# Side-chain choices for a nanobody against peptide deformylase

The site on bacterial peptide deformylase poses a mixed chemical problem. Glycine-rich loops and strands expose polar backbone groups, with acidic and hydrophobic side chains close by. A binder has to cover the greasy surface without leaving buried polar groups short of hydrogen-bond partners.

Target sequence: MPILPIRTIGDPVLSHRAREVETIDARLDQLIEDMIVTMHEAPGVGLAAPQVGVDLRLFVWDIGDGPDVAINPEIVERTGTWRYEEGCLSVPGYFWPIERPRTVLLRYVTRDGEVAELEGSDLLGRVFQHETDHLDGVLLIERLDEEERREAKQRIARERWLGN

Starting nanobody (VHH): EVQLVESGGGLVQPGGSLTLSCAASGSLSIFFKVAWYRQAPGKKRELVAEIFINGITKYMDSVKGRFTISRDNAKNSVYLQMNSLRAEDTAVYYCAAASGGHGGREYEHWGQGTLVTVSS

Predicted structure:
């Protein structure tokens, strides 16, 4: 059972823009399956490749309709607002309310190599935005306002030091 | 503000069954996970079962095969089917929910509990 190690805040792979996927092949398919298993065992509703140490632009998700994958995703439309408390497997034990667009249109490549678009609202739209941020090297703490972000970083640093 | 209200508790003989229900005052679809906890007199509250929005379930070892958690988002309700009840299952059962994030989130919304007594 190939559960991939989840990288946490401080790991450089989480802080820069991931590379475009150029080839959809058996190795990518295996990565996708390993990521799906890892997401389900965590458990989570989304997981981006940088979170498992792979510098590629893809993420998987499952909010109850079975797992799916977005390769080279791009958010092309945004509407509305929704304040929702987010957490992240790469910043374990912390959660913050974050305001983001409520609805997004995601354009991406399927594992069959076809271009697709999918509208996501509420939780699905949140997952699309959260996971796309990972591909741009953005953790959710960067979405906090300046003061809250500073406090969050200090708290995380202190608690990681004391806990280890 | 979401409120959780448990029902279905009562007195039951060993080997019997009960179904607990937890009604939410708002949409369950905002909750990443929902769970049943229990607390017996003089003991710490313990996680009995949890269900995630994507259908993943987890159970404490002593209830596996006997208890089943389910959620019905259309009815904004969570259920715990309890079969083959034993005296050690006697406790106040609490419904709990957490929004946002992933499996490590602590539960923040709690019901007031429903008493289950297993006694001959």
């Amino acid at each position: 059972m190939p559960i991939l190690p989840i990288r946490t805040i401080g790991d450089p792979v989480l802080s820069h823009r991931a590379r475009e996927v150029e080839t959809i092949d058996a190795r990518l398919d295996q990565l996708i399956e390993d990521m799906i298993v890892t997401m389900h065992e965590a458990p989570g509703v989304g997981l981006a490749a940088p979170q498992v140490g792979v510098d590629l632009r893809l993420f998987v998700w499952d909010i109850g309709d079975g797992p799916d994958v977005a390769i080279n995703p791009e958010i092309v439309e945004r509407t509305g607002t929704w304040r929702y408390e987010e957490g992240c497997l790469s910043v374990p034990g912390y959660f913050w309310p974050i305001e983001r667009p409520r609805t997004v249109l995601l354009r991406y490549v399927t594992r069959d190599g076809e271009v697709a678009e999918l509208e996501g609202s509420d939780l699905l739209g949140r997952v699309f935005q959260h996971e796309t941020d990972h591909l741009d090297g953005v953790l959710l703490i960067e979405r906090l306002d300046e003061e809250e972000r500073r406090e969050a970083k200090q708290r995380i640093a202190r608690e990681r030091w004391l806990g280890n | 503000e979401v409120q959780l209200v448990e029902s279905g508790g009562g007195l039951v003989q060993p080997g019997g069954s009960l179904t607990l229900s937890c009604a939410a005052s708002g949409s369950l679809s905002i909750f990443f996970k929902v769970a049943w906890y229990r607390q017996a007199p003089g003991k710490k509250r313990e996680l009995v079962a949890e269900i995630f929005i994507n259908g993943i379930t987890k159970y404490m070892d002593s209830v596996k095969g006997r208890f089943t958690i389910s959620r019905d988002n259309a009815k904004n309700s969570v259920y715990l089917q309890m079969n083959s009840l034993r005296a050690e299952d006697t406790a106040v059962y609490y419904c709990a929910a957490a929004s946002g994030g992933h499996g490590g989130r602590e539960y923040e919304h709690w019901g007031q509990g429903t008493l289950v007594t297993v006694s001959s």

Every structure and outcome in this ranked series of variants is computed, and none is measured in a lab. Each round is compared with the template, meaning the best design up to that point. Numbering runs sequentially along each chain and follows no antibody scheme.

## Round 1: His102 to Phe and Gly103 to Phe

The variant ranks about level with the starting design, which remains the template. In the binder's CDR3, His102 lies against target Leu89 and Phe95, while Gly103 makes a backbone hydrogen bond with target Pro43. Afterwards, Phe102 meets target Val45 and His130, and Phe103 covers target Cys88 and Leu89.

Elsewhere, binder Gly101 gains a backbone bond to target Glu85, and binder Ile30 loses one to target Tyr84. The gains and losses may simply cancel.

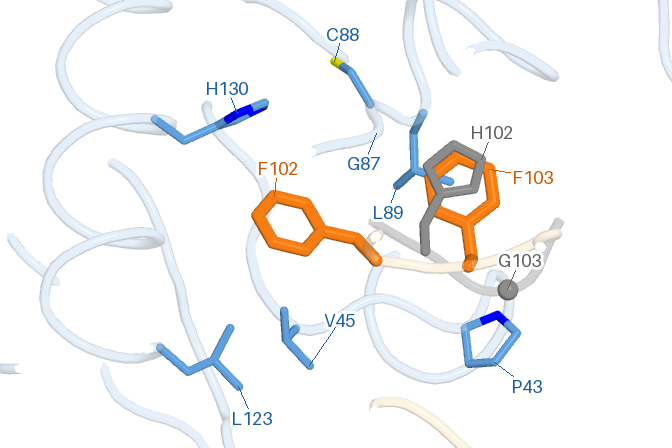
His102 to Phe and Gly103 to Phe, with old side chains gray, new ones orange, and target residues including Val45, Leu89 and His130 blue. In every panel, a dashed line is a polar contact in that particular model; the discussion ignores those that don't recur across predictions.

## Round 2: Ile53 to Phe and Lys58 to Arg

This CDR2 pair ranks lower. In the template, Ile53 rests on target Leu123, and Lys58 only grazes target Glu41 and Pro43. The variant cannot be placed reliably, so there are no new contacts to read. A phenyl ring may be too bulky beside Leu123, but either replacement could be responsible.

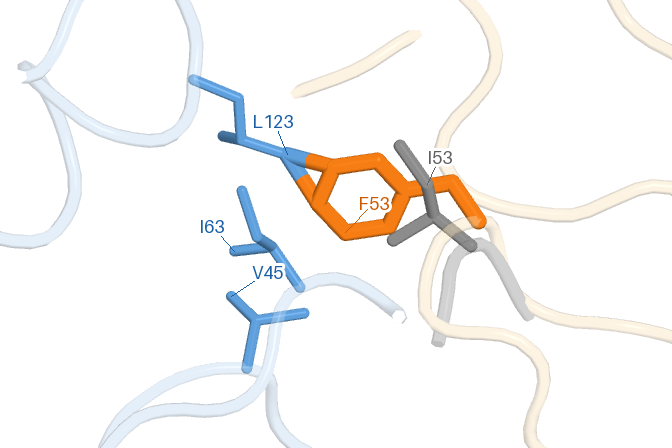
Ile53 to Phe, near target Val45, Ile63 and Leu123.

## Round 3: Phe32 to Ser and Asn54 to Ile

The modelled interaction gets weaker. Phe32 in CDR1 covers target Gly44 and Val45, while Asn54 in CDR2 hydrogen-bonds to the Gly44 backbone and sits against target Asp62 and Ile63. No dependable pose emerges for the variant. Serine gives up aromatic surface and isoleucine has no polar side-chain group, so both are plausible causes.

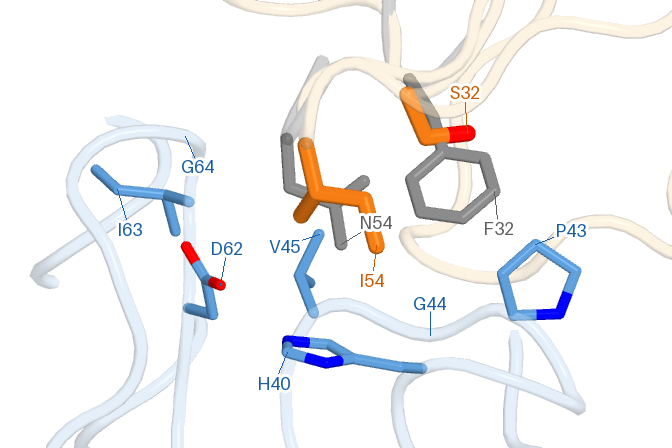
Phe32 to Ser and Asn54 to Ile, with target Gly44, Val45, Asp62 and Ile63.

## Round 4: Gly100 to Arg

This replacement is predicted to diminish binding. Gly100 in CDR3 uses its backbone to hydrogen-bond with target Tyr84. Arginine might look like a partner for nearby target Glu85, yet the variant's placement is uncertain. The loop may need glycine's small size or backbone freedom here.

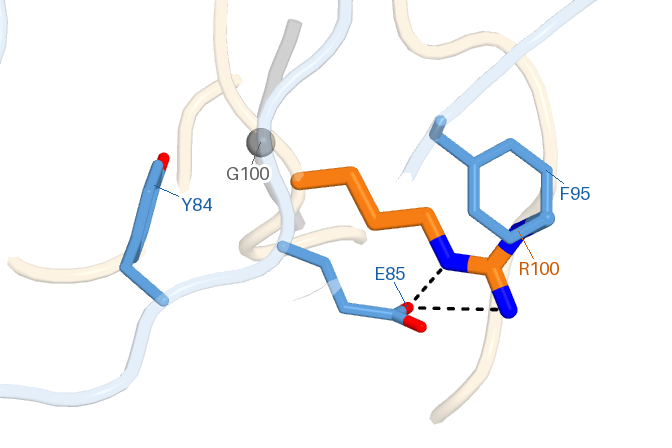
Gly100 to Arg, beside target Tyr84, Glu85 and Phe95.

## Round 5: Asn54 to Ala and His102 to Gly

The variant ranks below the template. It removes both the amide that bonds to target Gly44 and the ring that contacts target Leu89 and Phe95. No trustworthy complex results, and the costs of the two losses cannot be separated.

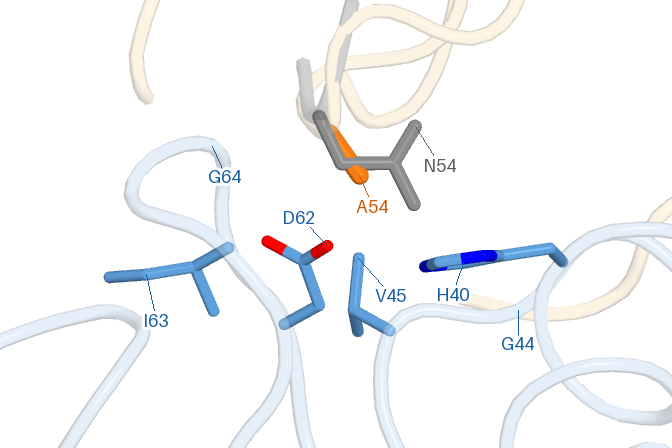
Asn54 to Ala, near target Gly44, Asp62 and Ile63.

## Round 6: Asn54 to Tyr

Predicted binding drops with this single replacement. The variant has no reliable pose, but the comparison does isolate position 54. A compact amide probably fits between target Gly44 and Asp62 in a way that a long aromatic side chain cannot.

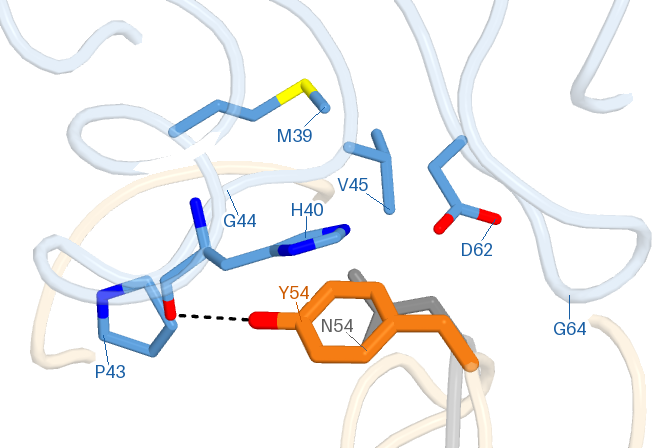
Asn54 to Tyr, among target His40, Gly44 and Asp62.

## Round 7: Gly101 to Leu and Gly104 to Ala

The modelled interaction gets much stronger, and both CDR3 replacements enter the template. Gly101 only skims target Glu85, Gly87 and Phe95. Leu101 forms backbone-to-backbone hydrogen bonds with Glu85 and Gly87 and settles against target Glu86 and His130. Position 104 goes from no consistent contact to a light touch on Phe95.

The contacts suggest that leucine fills space and steadies the loop for backbone pairing, although this round alone cannot divide the credit.

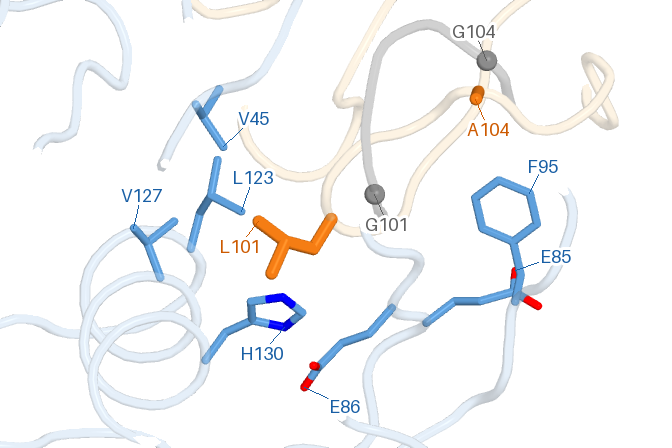
Gly101 to Leu and Gly104 to Ala, with target Glu85, Glu86, Phe95 and His130.

## Round 8: Gly100 to Asp and Glu108 to Asn

Against the new template, this pair ranks lower. Binder Glu108 sits near the like charge of target Glu85, whereas Asn108 makes no lasting contact. Meanwhile, Asp100 loses glycine's bond to target Tyr84 and lies against Glu85 itself. Any relief at 108 may be outweighed by that lost bond and a fresh repulsion, despite added contacts from binder Ile30 and Asn54.

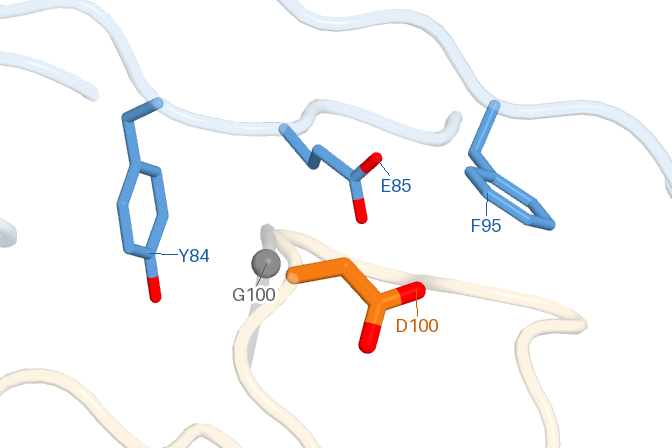
Gly100 to Asp, beside target Tyr84, Glu85 and Phe95.

## Round 9: Asn54 to Ala and His102 to Gly

On this template, the pair is predicted to diminish binding sharply. His102 now nestles among target Gly44, Val45, Gly46 and Cys88 and hydrogen-bonds to the Val45 backbone, while Gly102 merely brushes target Gly87 and Phe95. Ala54 still touches target Asp62 and Ile63 but lacks the bond to Gly44.

The penalty is larger than in round 5, perhaps because the histidine now has more to lose.

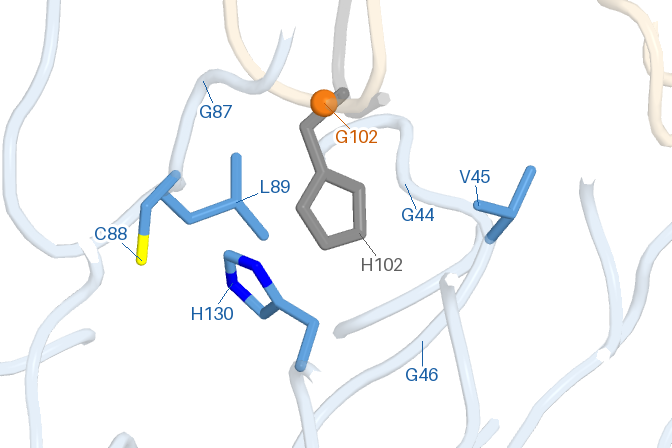
His102 to Gly, near target Gly44, Val45, Gly46 and Cys88.

## Round 10: Phe52 to Val and Ser99 to Ala

This variant ranks higher and becomes the template. In CDR2, Val52 leans on target Pro43 just as phenylalanine does, and in CDR3, Ala99 keeps serine's marginal contact with target Tyr84. The visible gain is nearby, where binder Asn54 adds a hydrogen bond to the backbone of target Asp62. A smaller residue at 52 may let CDR2 seat more closely.

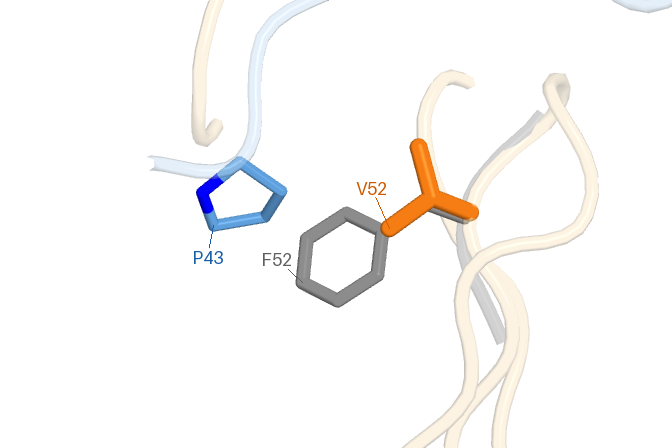
Phe52 to Val, against target Pro43.

## Round 11: Val52 to Phe

Restoring phenylalanine weakens the modelled interaction. The ring still reaches target Pro43, but binder Asn54 loses its bond to target Asp62, and binder Ile56 leaves target His40. Because Ala99 stays, this isolates a benefit from valine, apparently through the contacts it allows its neighbours to make.

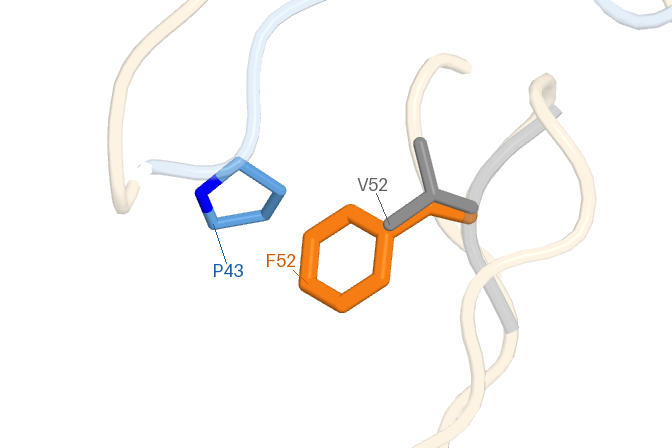
Val52 to Phe, against target Pro43.

## Round 12: Gly100 to Asp

Aspartate alone ranks lower. As in round 8, the backbone bond to target Tyr84 gives way to contact with target Glu85, so a penalty appears without any change at binder position 108. Repulsion may contribute, but arginine also ranks lower here, so charge is unlikely to be the whole explanation.

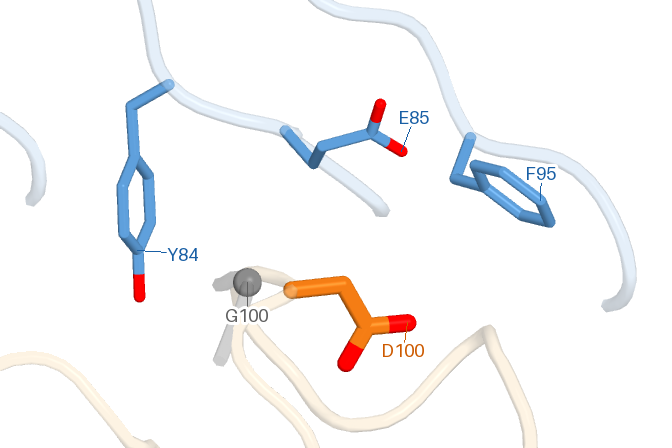
Gly100 to Asp, with target Tyr84, Glu85 and Phe95.

## Round 13: Asn54 to Tyr and Leu101 to Gln

The variant falls far below the template. Tyr54 bonds to the backbone of target His40 instead of Gly44 and Asp62, and binder Val52, Ile53 and Ile56 all lose packing contacts. Gln101 bonds to the backbones of target Val45 and Gly87 but gives up leucine's contacts with target Glu85 and His130. The new hydrogen bonds seem unable to repay the disrupted packing.

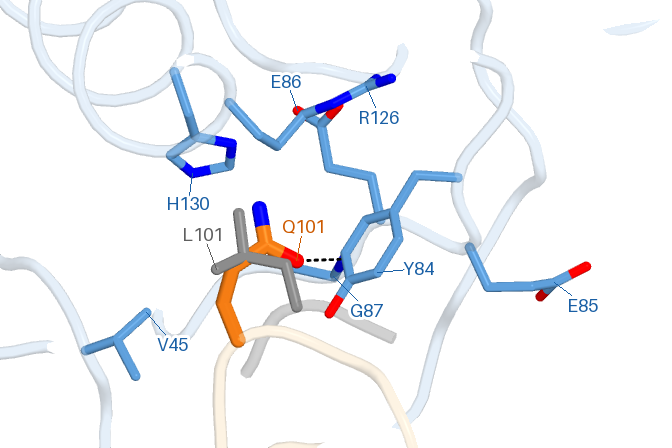
Leu101 to Gln, among target Val45, Glu86, Gly87 and His130.

## Round 14: Leu101 to Gly

Predicted binding becomes much weaker. Leucine's backbone bonds to target Glu85 and Gly87 disappear, along with its packing against target Glu86 and His130, and glycine holds no stable contact. Ala104 is still present, so this supports Leu101 as a major contributor in round 7. Glycine has the same backbone donor and acceptor, which suggests that the side chain is what holds them in position.

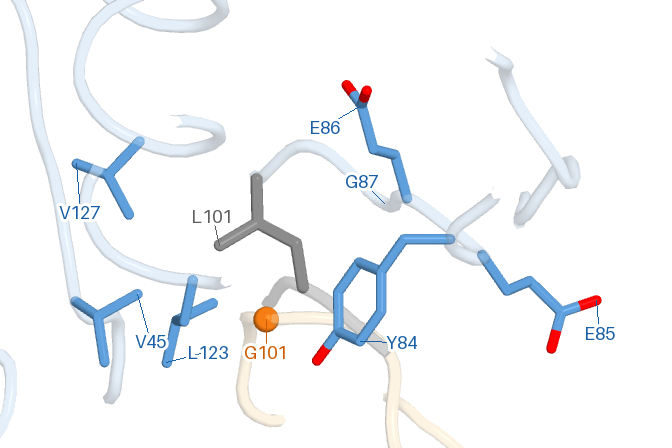
Leu101 to Gly, near target Glu85, Glu86 and Gly87.

## Round 15: Ile53 to His and Leu101 to Tyr

These replacements rank far lower. They exchange the aliphatic side chains facing target Leu123 and His130 for more polar, rigid rings, and the complex can no longer be modelled with confidence. Poor fit at 101 is plausible, but His53 may share the blame.

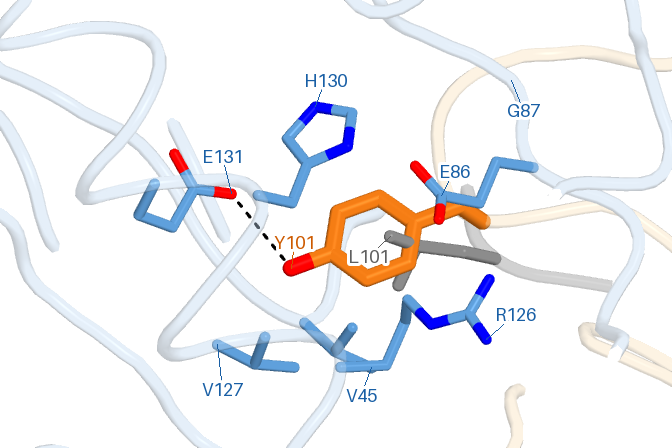
Leu101 to Tyr, with target Val45, Glu86, Arg126 and His130.

## Round 16: Gly100 to Pro

With proline, the modelled interaction gets weaker. Pro100 contacts target Glu85 and Phe95 but loses the bond to target Tyr84, which binder Ala99 picks up. Proline has no backbone NH and restricts the loop's shape, consistent with this position preferring an unhindered backbone.

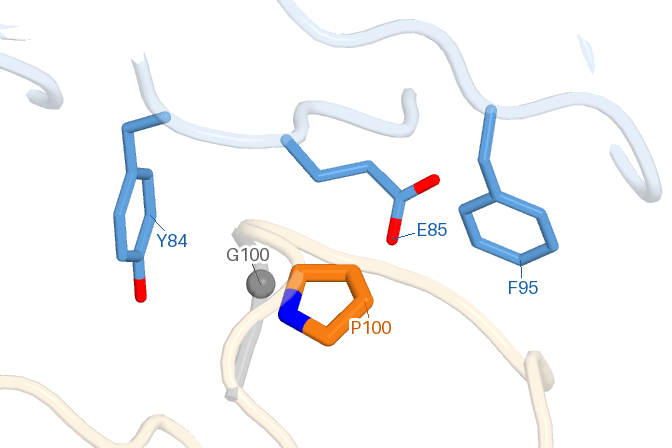
Gly100 to Pro, beside target Tyr84, Glu85 and Phe95.

## Round 17: Asn54 to Glu and Gly100 to Lys

A large loss of binding is predicted. The template residues bond to target Gly44, Asp62 and Tyr84, whereas the variant finds no convincing placement. Glutamate would bring a negative charge near Asp62 and remove the amide donor, while lysine adds bulk at 100. Either or both could matter.

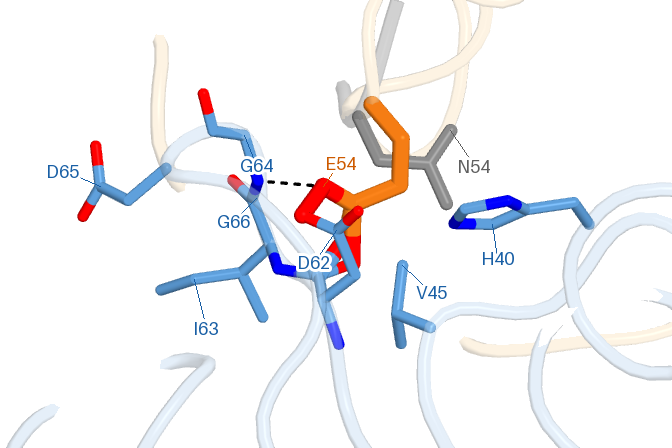
Asn54 to Glu, near target His40, Asp62, Ile63 and Asp65.

## Round 18: Ala104 to Asn

This replacement is predicted to boost binding and joins the template. Ala104 lightly touches target Phe95, and Asn104 is just as peripheral beside target Ala42 and Pro43, so its own contacts do not explain the gain.

The effect may be indirect. Binder Ile30 gains contact with target Trp82, and binder Leu101 now packs and pairs its backbone with target Val45, giving up its bond to Glu85. In exchange, binder Phe32 leaves Val45, and binder Asn54 loses its bond to target Asp62.

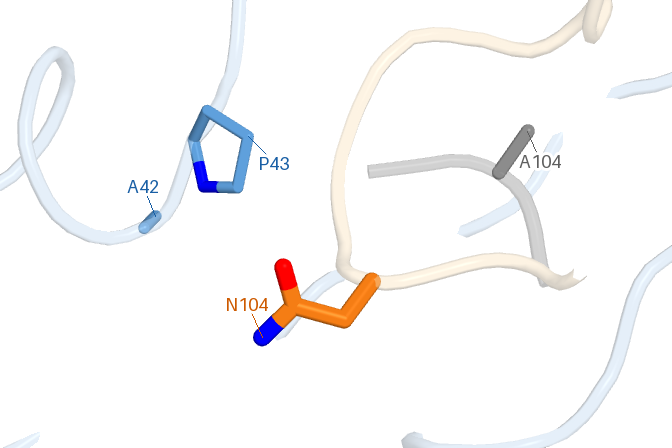
Ala104 to Asn near target Ala42 and Pro43, with the old binder laid onto the new pose.

## The resulting design

The best design overall comes from round 18 and carries Phe52 to Val, Ser99 to Ala, Gly101 to Leu and Gly104 to Asn. It ranks far above the start, and its interface is predicted with confidence.

Final sequence: EVQLVESGGGLVQPGGSLTLSCAASGSLSIFFKVAWYRQAPGKKRELVAEIVINGITKYMDSVKGRFTISRDNAKNSVYLQMNSLRAEDTAVYYCAAAAGLHGNREYEHWGQGTLVTVSS

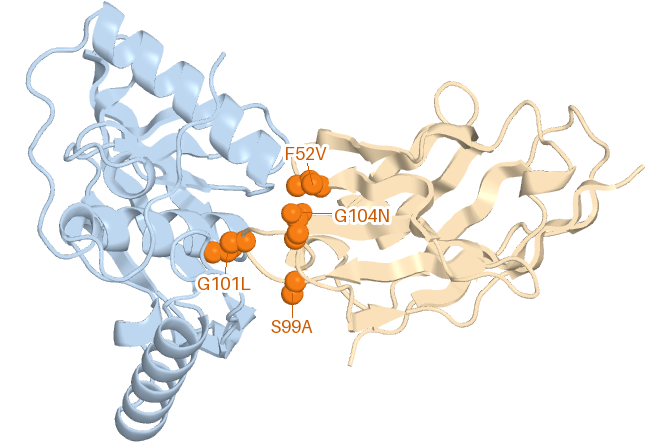
The whole final complex, with the target pale blue, the binder pale orange, and side chains that differ from the start as orange spheres.

## What this target wants from a binder

The predictions favor a CDR3 that combines backbone hydrogen bonds with an aliphatic anchor. Binder Gly100 bonds to target Tyr84, and binder Leu101 lies against target Val45, Glu86, Arg126 and His130. Binder His102 hydrogen-bonds to target Gly46, Gly87 and Glu131, though it is never varied alone and an early variant with phenylalanine there ranks level. Further along the loop, Gly103 pairs with the backbone of target Pro43, asparagine is preferred to alanine at 104, and Arg105 forms a salt bridge with target Glu85.

In CDR2, the predictions favor compact side chains: Val52 on target Pro43, Ile53 against target Ile63 and Leu123, and the neutral amide of Asn54 at the backbone of target Gly44.

They disfavor charged residues or proline at 100, phenylalanine at 52, tyrosine at 54 and glycine at 101. Glutamine or tyrosine at 101 and rings at 53 also look unpromising, although that evidence comes only from paired replacements.